# Reading the interface between a minibinder and a helix-turn-helix protein

The surface this binder covers combines nonpolar patches on helices, charged side chains and a glycine-containing loop with accessible backbone. It belongs to a helix-turn-helix protein from Paenibacillaceae. Nothing here is measured: structures and effects on binding alike are computed.

Target sequence: MKSWSEKKKELKSIDPKRMNELEAVAQLVNAIHQRRVELGWTQKELAVKVGLHQESIARIENGGSIPRLDTVFKLALALGMKLSLHGMEEAASASVG

Starting binder, 85 residues: MNEEVLAKLFEELEKAIEGDEKTIEVELTKEELEELLKNPYLYLYYAKLVLKEDKGLEDYNIKSKMKKIGEKKVEIKFTFTKISQ

Predicted starting complex, target first:
Amino acid sequence: MKSWSEKKKELKSIDPKRMNELEAVAQLVNAIHQRRVELGWTQKELAVKVGLHQESIARIENGGSIPRLDTVFKLALALGMKLSLHGMEEAASASVG
Amino acid sequence: MNEEVLAKLFEELEKAIEGDEKTIEVELTKEELEELLKNPYLYLYYAKLVLKEDKGLEDYNIKSKMKKIGEKKVEIKFTFTKISQ
């Protein structure tokens, strides 16, 4: 059995740049989900507000699909959220976007 | 991202996939479970990326659902639907 270190070098999917991108998307989706729950809205209610099918919201919220950026903005707006970028303590690393 | 959680997920994901579904159970330490539950989407997105790119399911939509099934176990159900185009 190969070690994890050896195994992960063989995987196309485990690239630090891709993992960082997934982490950023995961944080956004987590925030959107928490906001929907906080407001007491069902997935169906959110879908109606943004003009999407309920199934699309369900796939996003159970990790089935990664939303496009425009979809993220639509969801955030409907949920009364602002999207903004914040620097960490070292602002230069956060402003690369 | 916790590499021990990733390694445990990958170990289960390497096993054969038959049909339209795969269910994995992952036993985690208390600390690993806490890490997974802080941001479950991160680990679910990772799992799907592995399934698509390293297990040959690029042509499938992959739905997932995670639930805790004990003090130290998580169950993840994957459902595969072929993309028709």
């Amino acid at each position: 059995m190969k070690s994890w270190s050896e195994k992960k070098k063989e995987l196309k999917s485990i690239d630090p740049k891709r993992m960082n991108e997934l982490e950023a998307v995961a944080q956004l989706v987590n925030a959107i989900h928490q906001r929907r729950v906080e407001l007491g809205w069902t997935q169906k209610e959110l879908a109606v507000k943004v003009g999407l099918h309920q199934e699309s919201i369900a796939r996003i919220e159970n990790g089935g699909s990664i939303p496009r950026l425009d979809t993220v903005f639509k969801l955030a707006l409907a949920l009364g959220m602002k999207l903004s970028l914040h620097g960490m303590e070292e602002a230069a690393s956060a402003s690369v976007g | 991202m916790n590499e021990e959680v990733l390694a445990k997920l990958f170990e289960e994901l390497e096993k054969a996939i038959e049909g339209d579904e795969k269910t994995i159970e992952v036993e985690l330490t208390k600390e690993e479970l806490e890490e997974l539950l802080k941001n479950p989407y991160l680990y679910l997105y990772y799992a799907k990326l592995v399934l698509k790119e390293d297990k040959g399911l690029e042509d499938y939509n992959i739905k997932s659902k995670m639930k805790k099934i004990g003090e130290k176990k998580v169950e993840i159900k994957f459902t595969f639907t072929k993309i028709s185009q």

At the start, binder helix 1 lies against target Trp4, Lys7 and Leu11, while helix 3 reaches across target Leu22 and Ala26 to the loop around target Gly63. Each mutant is built from and compared with the current lead, initially the starting design. Mutations always refer to the binder.

## 1. M1P+Y41F

Binder Met1 touches target Met19. Binder Tyr41, in helix 3, lies against target Ala26, Val29, Asn30, His33 and Gly63 and hydrogen-bonds to the target's Glu61 backbone. Would M1P+Y41F be expected to raise or lower binding?

Prediction: Neither, most likely, and the lead stays. Pro1 keeps its neighbour and Phe41 retains most of the ring's contacts, suggesting that the lost hydrogen bond matters little.

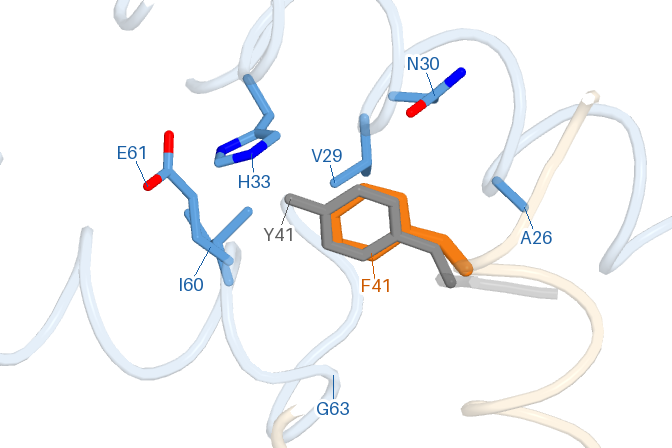
Y41F beside target Val29, His33 and Glu61, with the old side chain gray, the new one orange and target residues blue. These views use one predicted model apiece and draw its polar contacts as dashes; the description keeps to bonds found in a majority of the models.

## 2. A7G+V50I+K72N

Binder Ala7 rests on target Trp4, binder Val50 grazes target Ser13, and the binder's loop residue Lys72 has no lasting contact. Would A7G+V50I+K72N tighten or loosen the grip?

Prediction: Probably neither, so the lead is unchanged. Gly7 nearly lets go of target Trp4 while the larger Ile50 reaches it, so losses and gains may cancel.

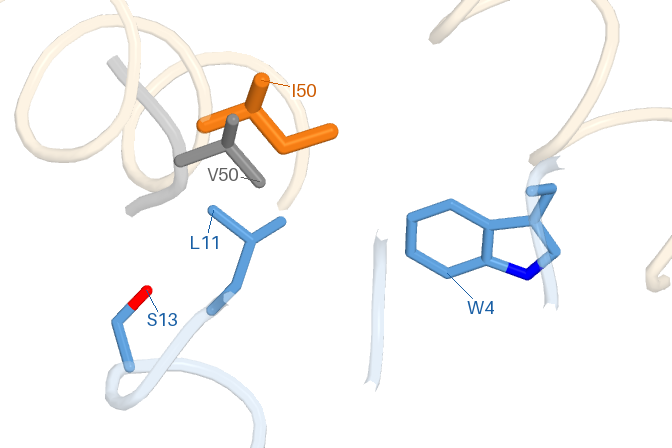
V50I with target Trp4, Leu11 and Ser13.

## 3. E3D+K48N

Binder Glu3 forms a salt bridge with target Lys8, and binder Lys48 hydrogen-bonds to the backbone of target Gly63. Does E3D+K48N tend to improve or spoil binding?

Prediction: It tends to spoil it, and no reliable bound arrangement emerges. Both replacements are shorter and might miss their partners, but there are no contacts to confirm this.

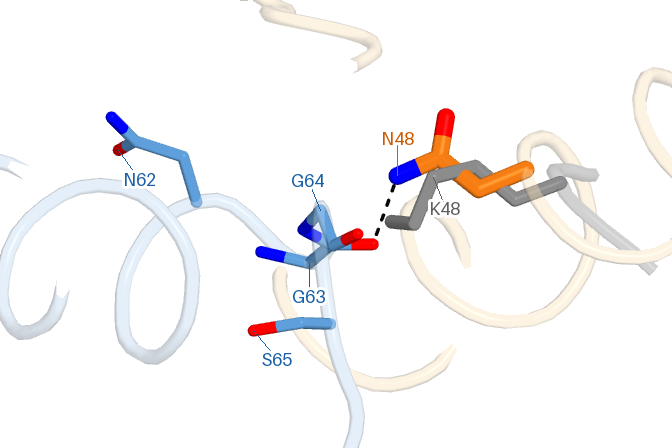
K48N beside the target loop from Asn62 to Ser65.

## 4. Y41T+Y46R+K48A

In binder helix 3, Tyr41 covers the patch around target Val29, Tyr46 meets target Ile14 and Met19, and Lys48 bonds to target Gly63. Is binding lost with Y41T+Y46R+K48A?

Prediction: Yes, binding declines, and the binder cannot be placed with confidence. Removing two aromatic rings and a hydrogen-bond donor plausibly strips away too much, though no single mutation can be blamed.

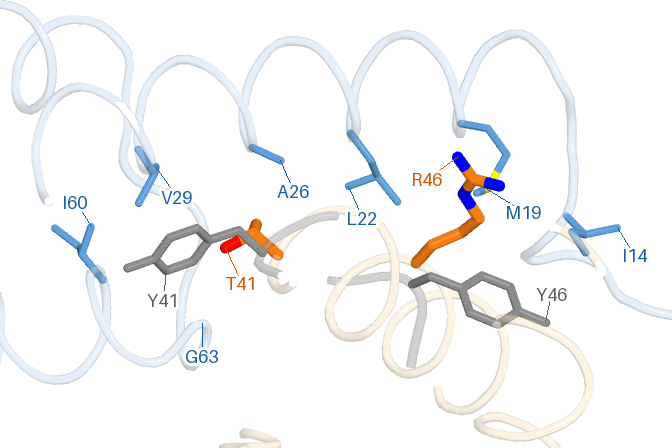
Y41T+Y46R laid onto the lead's pose, near target Ile14, Met19, Ala26 and Val29.

## 5. D54L+N61D

Binder Asp54, in helix 3, touches target Leu11 and hydrogen-bonds to target Ser13. Binder Asn61, in strand 2, has no regular partner. Would D54L+N61D be expected to raise or lower binding?

Prediction: Raise it, most likely, and this becomes the current lead. Leu54 keeps target Leu11 without the hydrogen bond, Asp61 brushes target Gly64, and binder Tyr46 gains target Trp4. Leucine against leucine is a reasonable nonpolar match, but either mutation could be responsible.

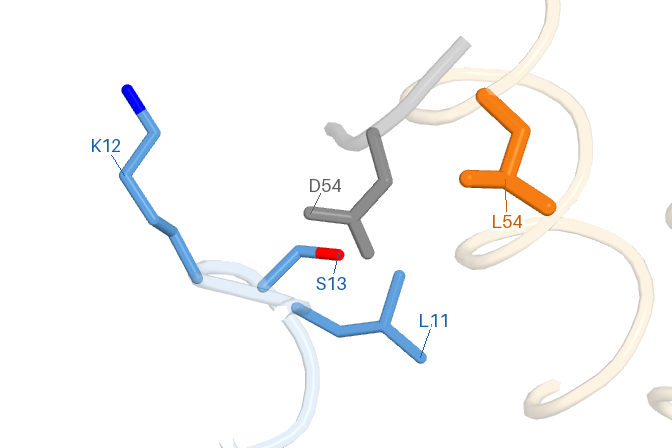
D54L with target Leu11, Lys12 and Ser13.

## 6. E3A+F10M

In binder helix 1, Glu3 hydrogen-bonds to target Trp4 and pairs with target Lys8, while Phe10 sits among target Trp4, Lys7 and Leu11. Would E3A+F10M tighten or loosen the grip?

Prediction: Loosen it. Ala3 holds nothing steadily, Met10 only skims target Trp4 and Leu11, and binder Ala7 loses its contact too. Losing both the charge pair and the flat ring probably weakens this helix's hold.

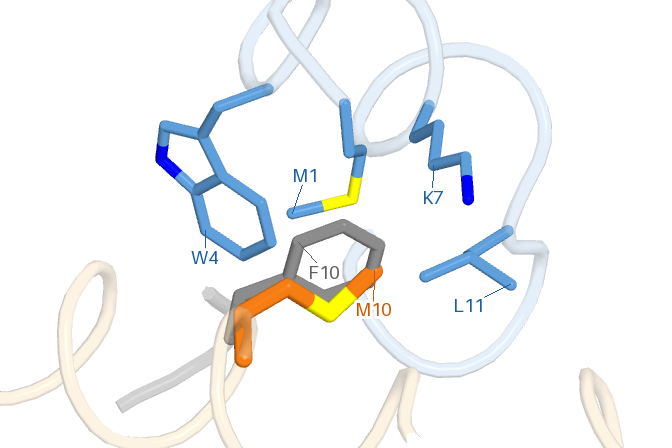
F10M with target Trp4, Lys7 and Leu11.

## 7. L42M+Y45E

In binder helix 3, Leu42 touches target Leu22 and Glu23, and Tyr45 spans target Leu22, Ala26, Gly63 and Ile66. Does L42M+Y45E tend to improve or spoil binding?

Prediction: It tends to spoil it. Met42 meets target Glu23 and Ala26, but Glu45 retains only target Leu22. A carboxylate likely fits poorly among nonpolar side chains and backbone carbonyls.

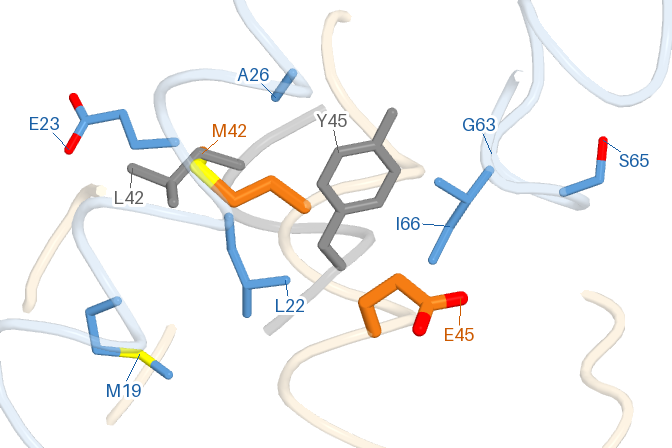
L42M+Y45E with target Leu22, Glu23, Ala26 and Ile66.

## 8. L6P+L49E

Binder Leu6, in helix 1, leans on target Trp4, and binder Leu49, in helix 3, on target Ile14. Is binding lost with L6P+L49E?

Prediction: Yes, it declines, although Pro6 still meets target Trp4 and Glu49 gains a salt bridge with target Arg18. Proline may strain the helix, and a charge beside target Leu22 may cost more than the bridge repays.

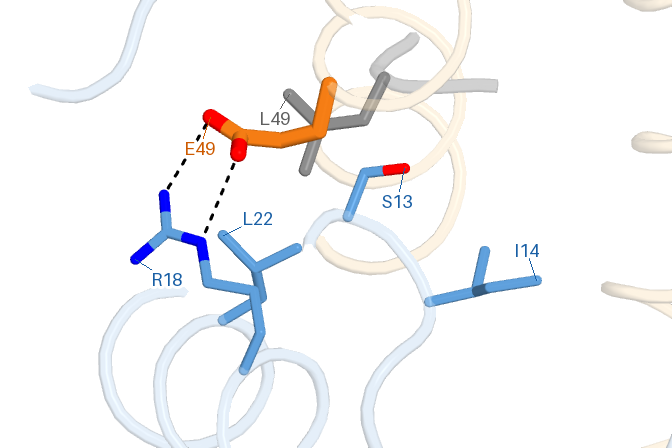
L49E with target Ser13, Ile14, Arg18 and Leu22.

## 9. L6F+L44S+Y45W

On the binder, Leu6 contacts target Trp4, Leu44 just reaches target Gly63, and Tyr45 lies between target Leu22 and Ile66. Would L6F+L44S+Y45W be expected to raise or lower binding?

Prediction: Lower it, most likely. Phe6 keeps target Trp4, Ser44 has no steady partner, and Trp45 hydrogen-bonds to the backbone of target Ile60 and Glu61. The binder shifts, perhaps to accommodate the bulky indole, but the contacts do not clearly explain the decline.

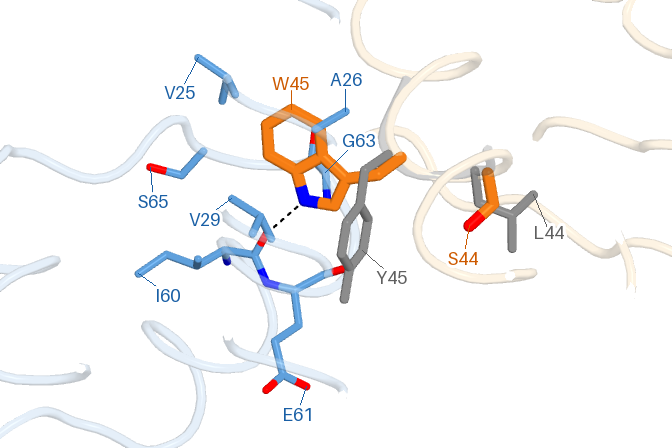
L44S+Y45W near target Val29, Ile60 and Glu61, with the old binder laid onto the mutant's pose.

## 10. F10Y+L49G+S64F

Binder Phe10 touches target Trp4, Lys7 and Leu11, and binder Leu49 touches target Ile14. In strand 2, binder Ser64 hydrogen-bonds to the backbone of target Asn62. Would F10Y+L49G+S64F tighten or loosen the grip?

Prediction: Loosen it greatly, leaving no trustworthy structure of the complex. Glycine removes a nonpolar side chain and may destabilize helix 3, while the other two mutations could crowd the interface. Their effects cannot be separated.

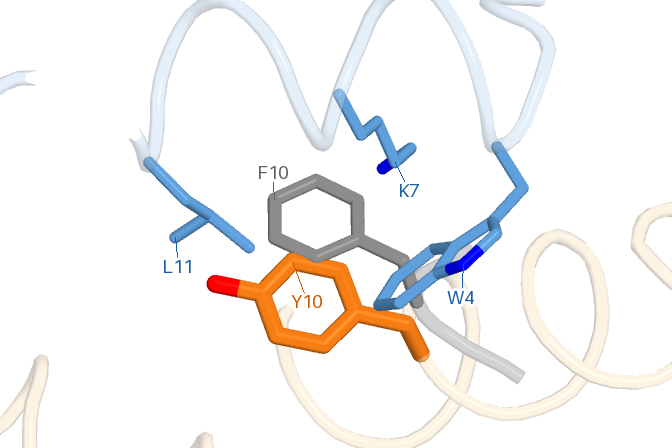
F10Y with target Trp4, Lys7 and Leu11.

## 11. L6F+K38T

Binder Leu6 sits on target Trp4, and binder Lys38, in helix 2, grazes target Asn30. Does L6F+K38T tend to improve or spoil binding?

Prediction: It tends to improve it, and this mutant takes over as the current lead. Phe6 stays on target Trp4, while Thr38 makes no lasting contact. The binder shifts, bringing its Leu42 onto target Ala26 and Gln27. The new seating may help, but L6F and a shift also occur in mutant 9, so neither guarantees a gain.

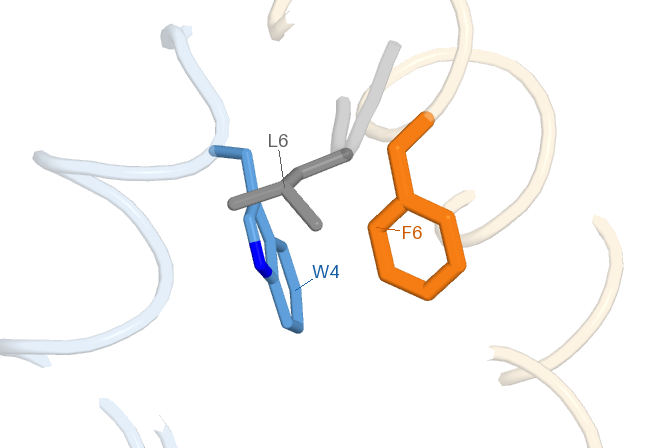
L6F with target Trp4.

## 12. E14R+L42Y

Binder Glu14 lightly touches target Lys7, and binder Leu42 now lies against target Ala26, Gln27 and Asn30. Is binding lost with E14R+L42Y?

Prediction: Yes, binding declines. Tyr42 keeps the same neighbours, Arg14 finds no steady partner, and binder Tyr46 loses a hydrogen bond to the backbone of target Met19. Repulsion from target Lys7 or extra bulk at binder position 42 may be the cause.

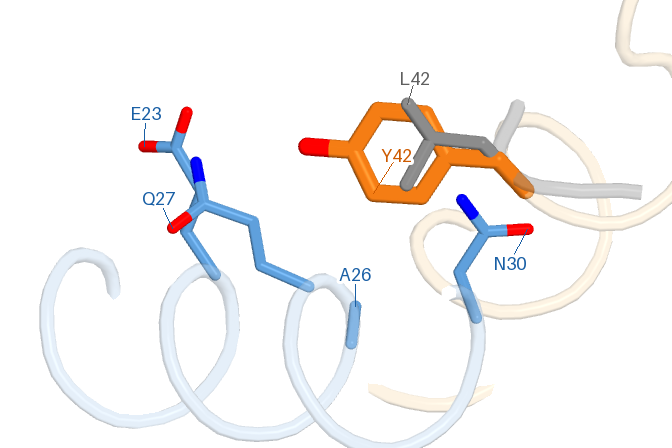
L42Y with target Glu23, Ala26, Gln27 and Asn30.

## 13. A7S+Y41W+V50L

Binder Ala7 meets target Trp4, and binder Val50 meets target Met19. Binder Tyr41 touches target Asn30 and His33 and bonds to the target's Glu61 backbone. Would A7S+Y41W+V50L be expected to raise or lower binding?

Prediction: Lower it, most likely. Ser7 and Leu50 both touch target Trp4, and Trp41 adds target Val29 but lacks the hydrogen bond. Since that bond seems dispensable in mutant 1, the contacts leave this result unexplained.

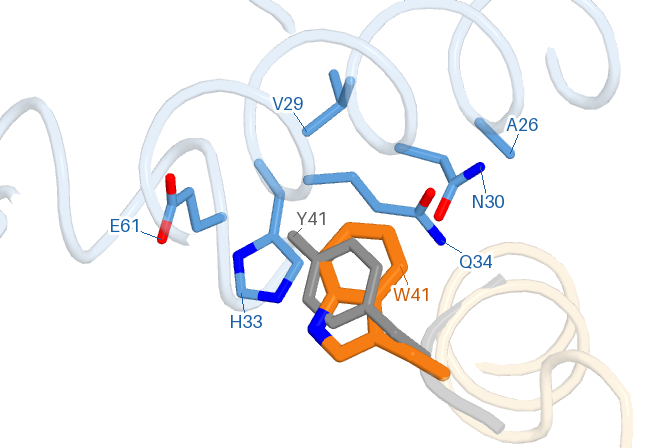
Y41W with target Val29, Asn30, His33 and Glu61.

## 14. M1Q+Y41G+L49M

On the binder, Met1 touches target Glu23, Tyr41 rests on target Asn30 and His33, and Leu49 covers target Leu22 and Val25. Would M1Q+Y41G+L49M tighten or loosen the grip?

Prediction: Loosen it sharply. The binder moves, Gln1 disengages, Gly41 scarcely reaches target Asn30, and Met49 keeps only target Leu22. Losing the ring is a plausible cause, consistent with mutant 4, though neither mutant isolates it.

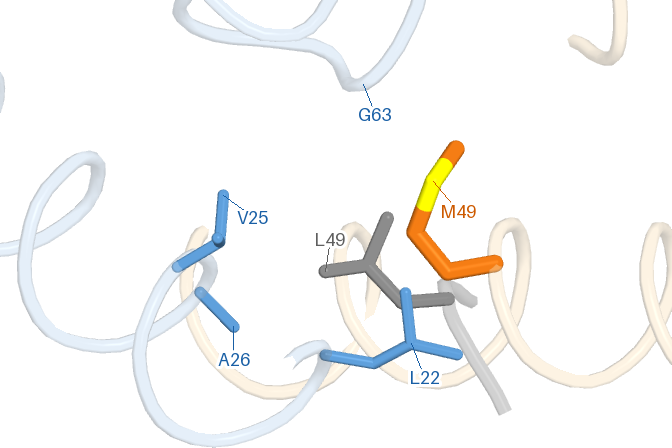
L49M with target Leu22, Val25, Ala26 and Gly63.

## 15. F6L+Y45N+L54D

Binder Phe6 touches target Trp4, and binder Leu54 touches target Leu11. Binder Tyr45 contacts target Ala26, Val29 and Glu61 through Gly63, and bonds to the target's Ile60 backbone. Does F6L+Y45N+L54D tend to improve or spoil binding?

Prediction: It tends to improve it, and all three mutations enter the current lead. Asn45 hydrogen-bonds to the backbone of target Ile60, Glu61, Gly63 and Gly64. Asp54 bonds to the backbone of target Lys12 and Ser13, and Leu6 keeps target Trp4. A compact amide that both donates and accepts hydrogen bonds probably suits exposed backbone, although the two reversions may contribute.

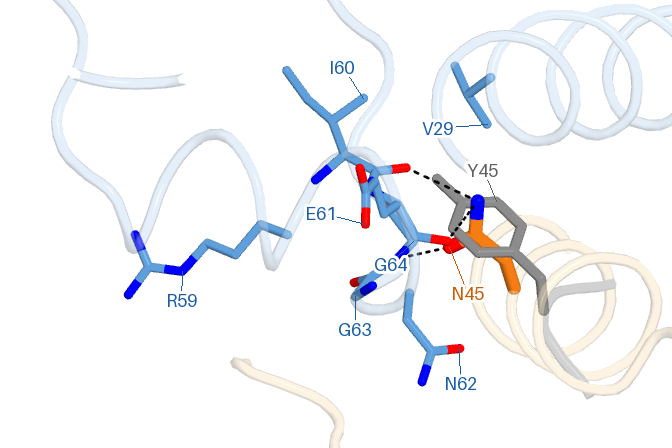
Y45N with target Val29 and the stretch from Arg59 to Gly64.

## 16. F10W+E11N

In binder helix 1, Phe10 contacts target Trp4 and Glu11 contacts target Lys7. Is binding lost with F10W+E11N?

Prediction: No, it is roughly preserved, and the lead stays. Trp10 touches target Trp4 and Lys7, while Asn11 meets target Met1. The site appears to tolerate a larger ring without clear benefit.

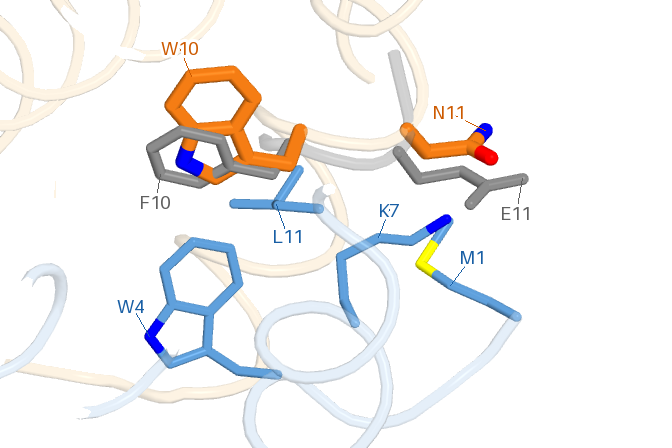
F10W+E11N with target Met1, Trp4, Lys7 and Leu11.

## What the target wants from a binder

The best design is mutant 15, predicted to bind far better than the start and with a confidently modelled interface. Positions 6 and 54 are back to their starting residues, leaving K38T+Y45N+N61D.

Final sequence: MNEEVLAKLFEELEKAIEGDEKTIEVELTKEELEELLTNPYLYLNYAKLVLKEDKGLEDYDIKSKMKKIGEKKVEIKFTFTKISQ

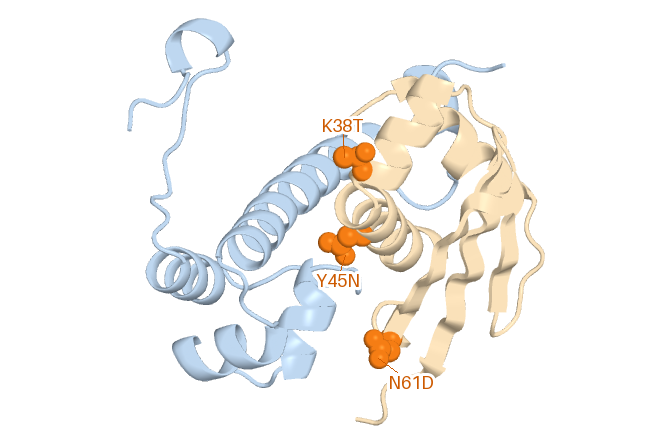
The final complex, with the target pale blue, the binder pale orange and side chains that differ from the start as orange spheres.

The predictions favor an interface carried by binder helix 3, with polar groups facing the target's loops. Binder Asn45, Lys48 and Lys52 hydrogen-bond to the target backbone from Ile60 to Gly64. Binder Asp54 does likewise at target Lys12 and Ser13, although leucine there also appears in an improved mutant.

Against the target's helices, they favor tyrosine or phenylalanine at binder position 41, tyrosine at 46 and leucines at 42 and 49. Binder helix 1 should surround target Trp4 with leucine or phenylalanine at 6, a small residue at 7 and phenylalanine or tryptophan at 10. Acidic binder residues Glu14, Glu53 and Asp61 complement target Lys7, Arg18 and Arg59, respectively.

The predictions disfavor small residues or tryptophan at binder position 41, glutamate or tryptophan at 45, shortening Glu3 or Lys48, replacing Leu42 or Leu49, and proline in helix 1. Each of these warnings comes from combined mutations, so treat it as a tendency.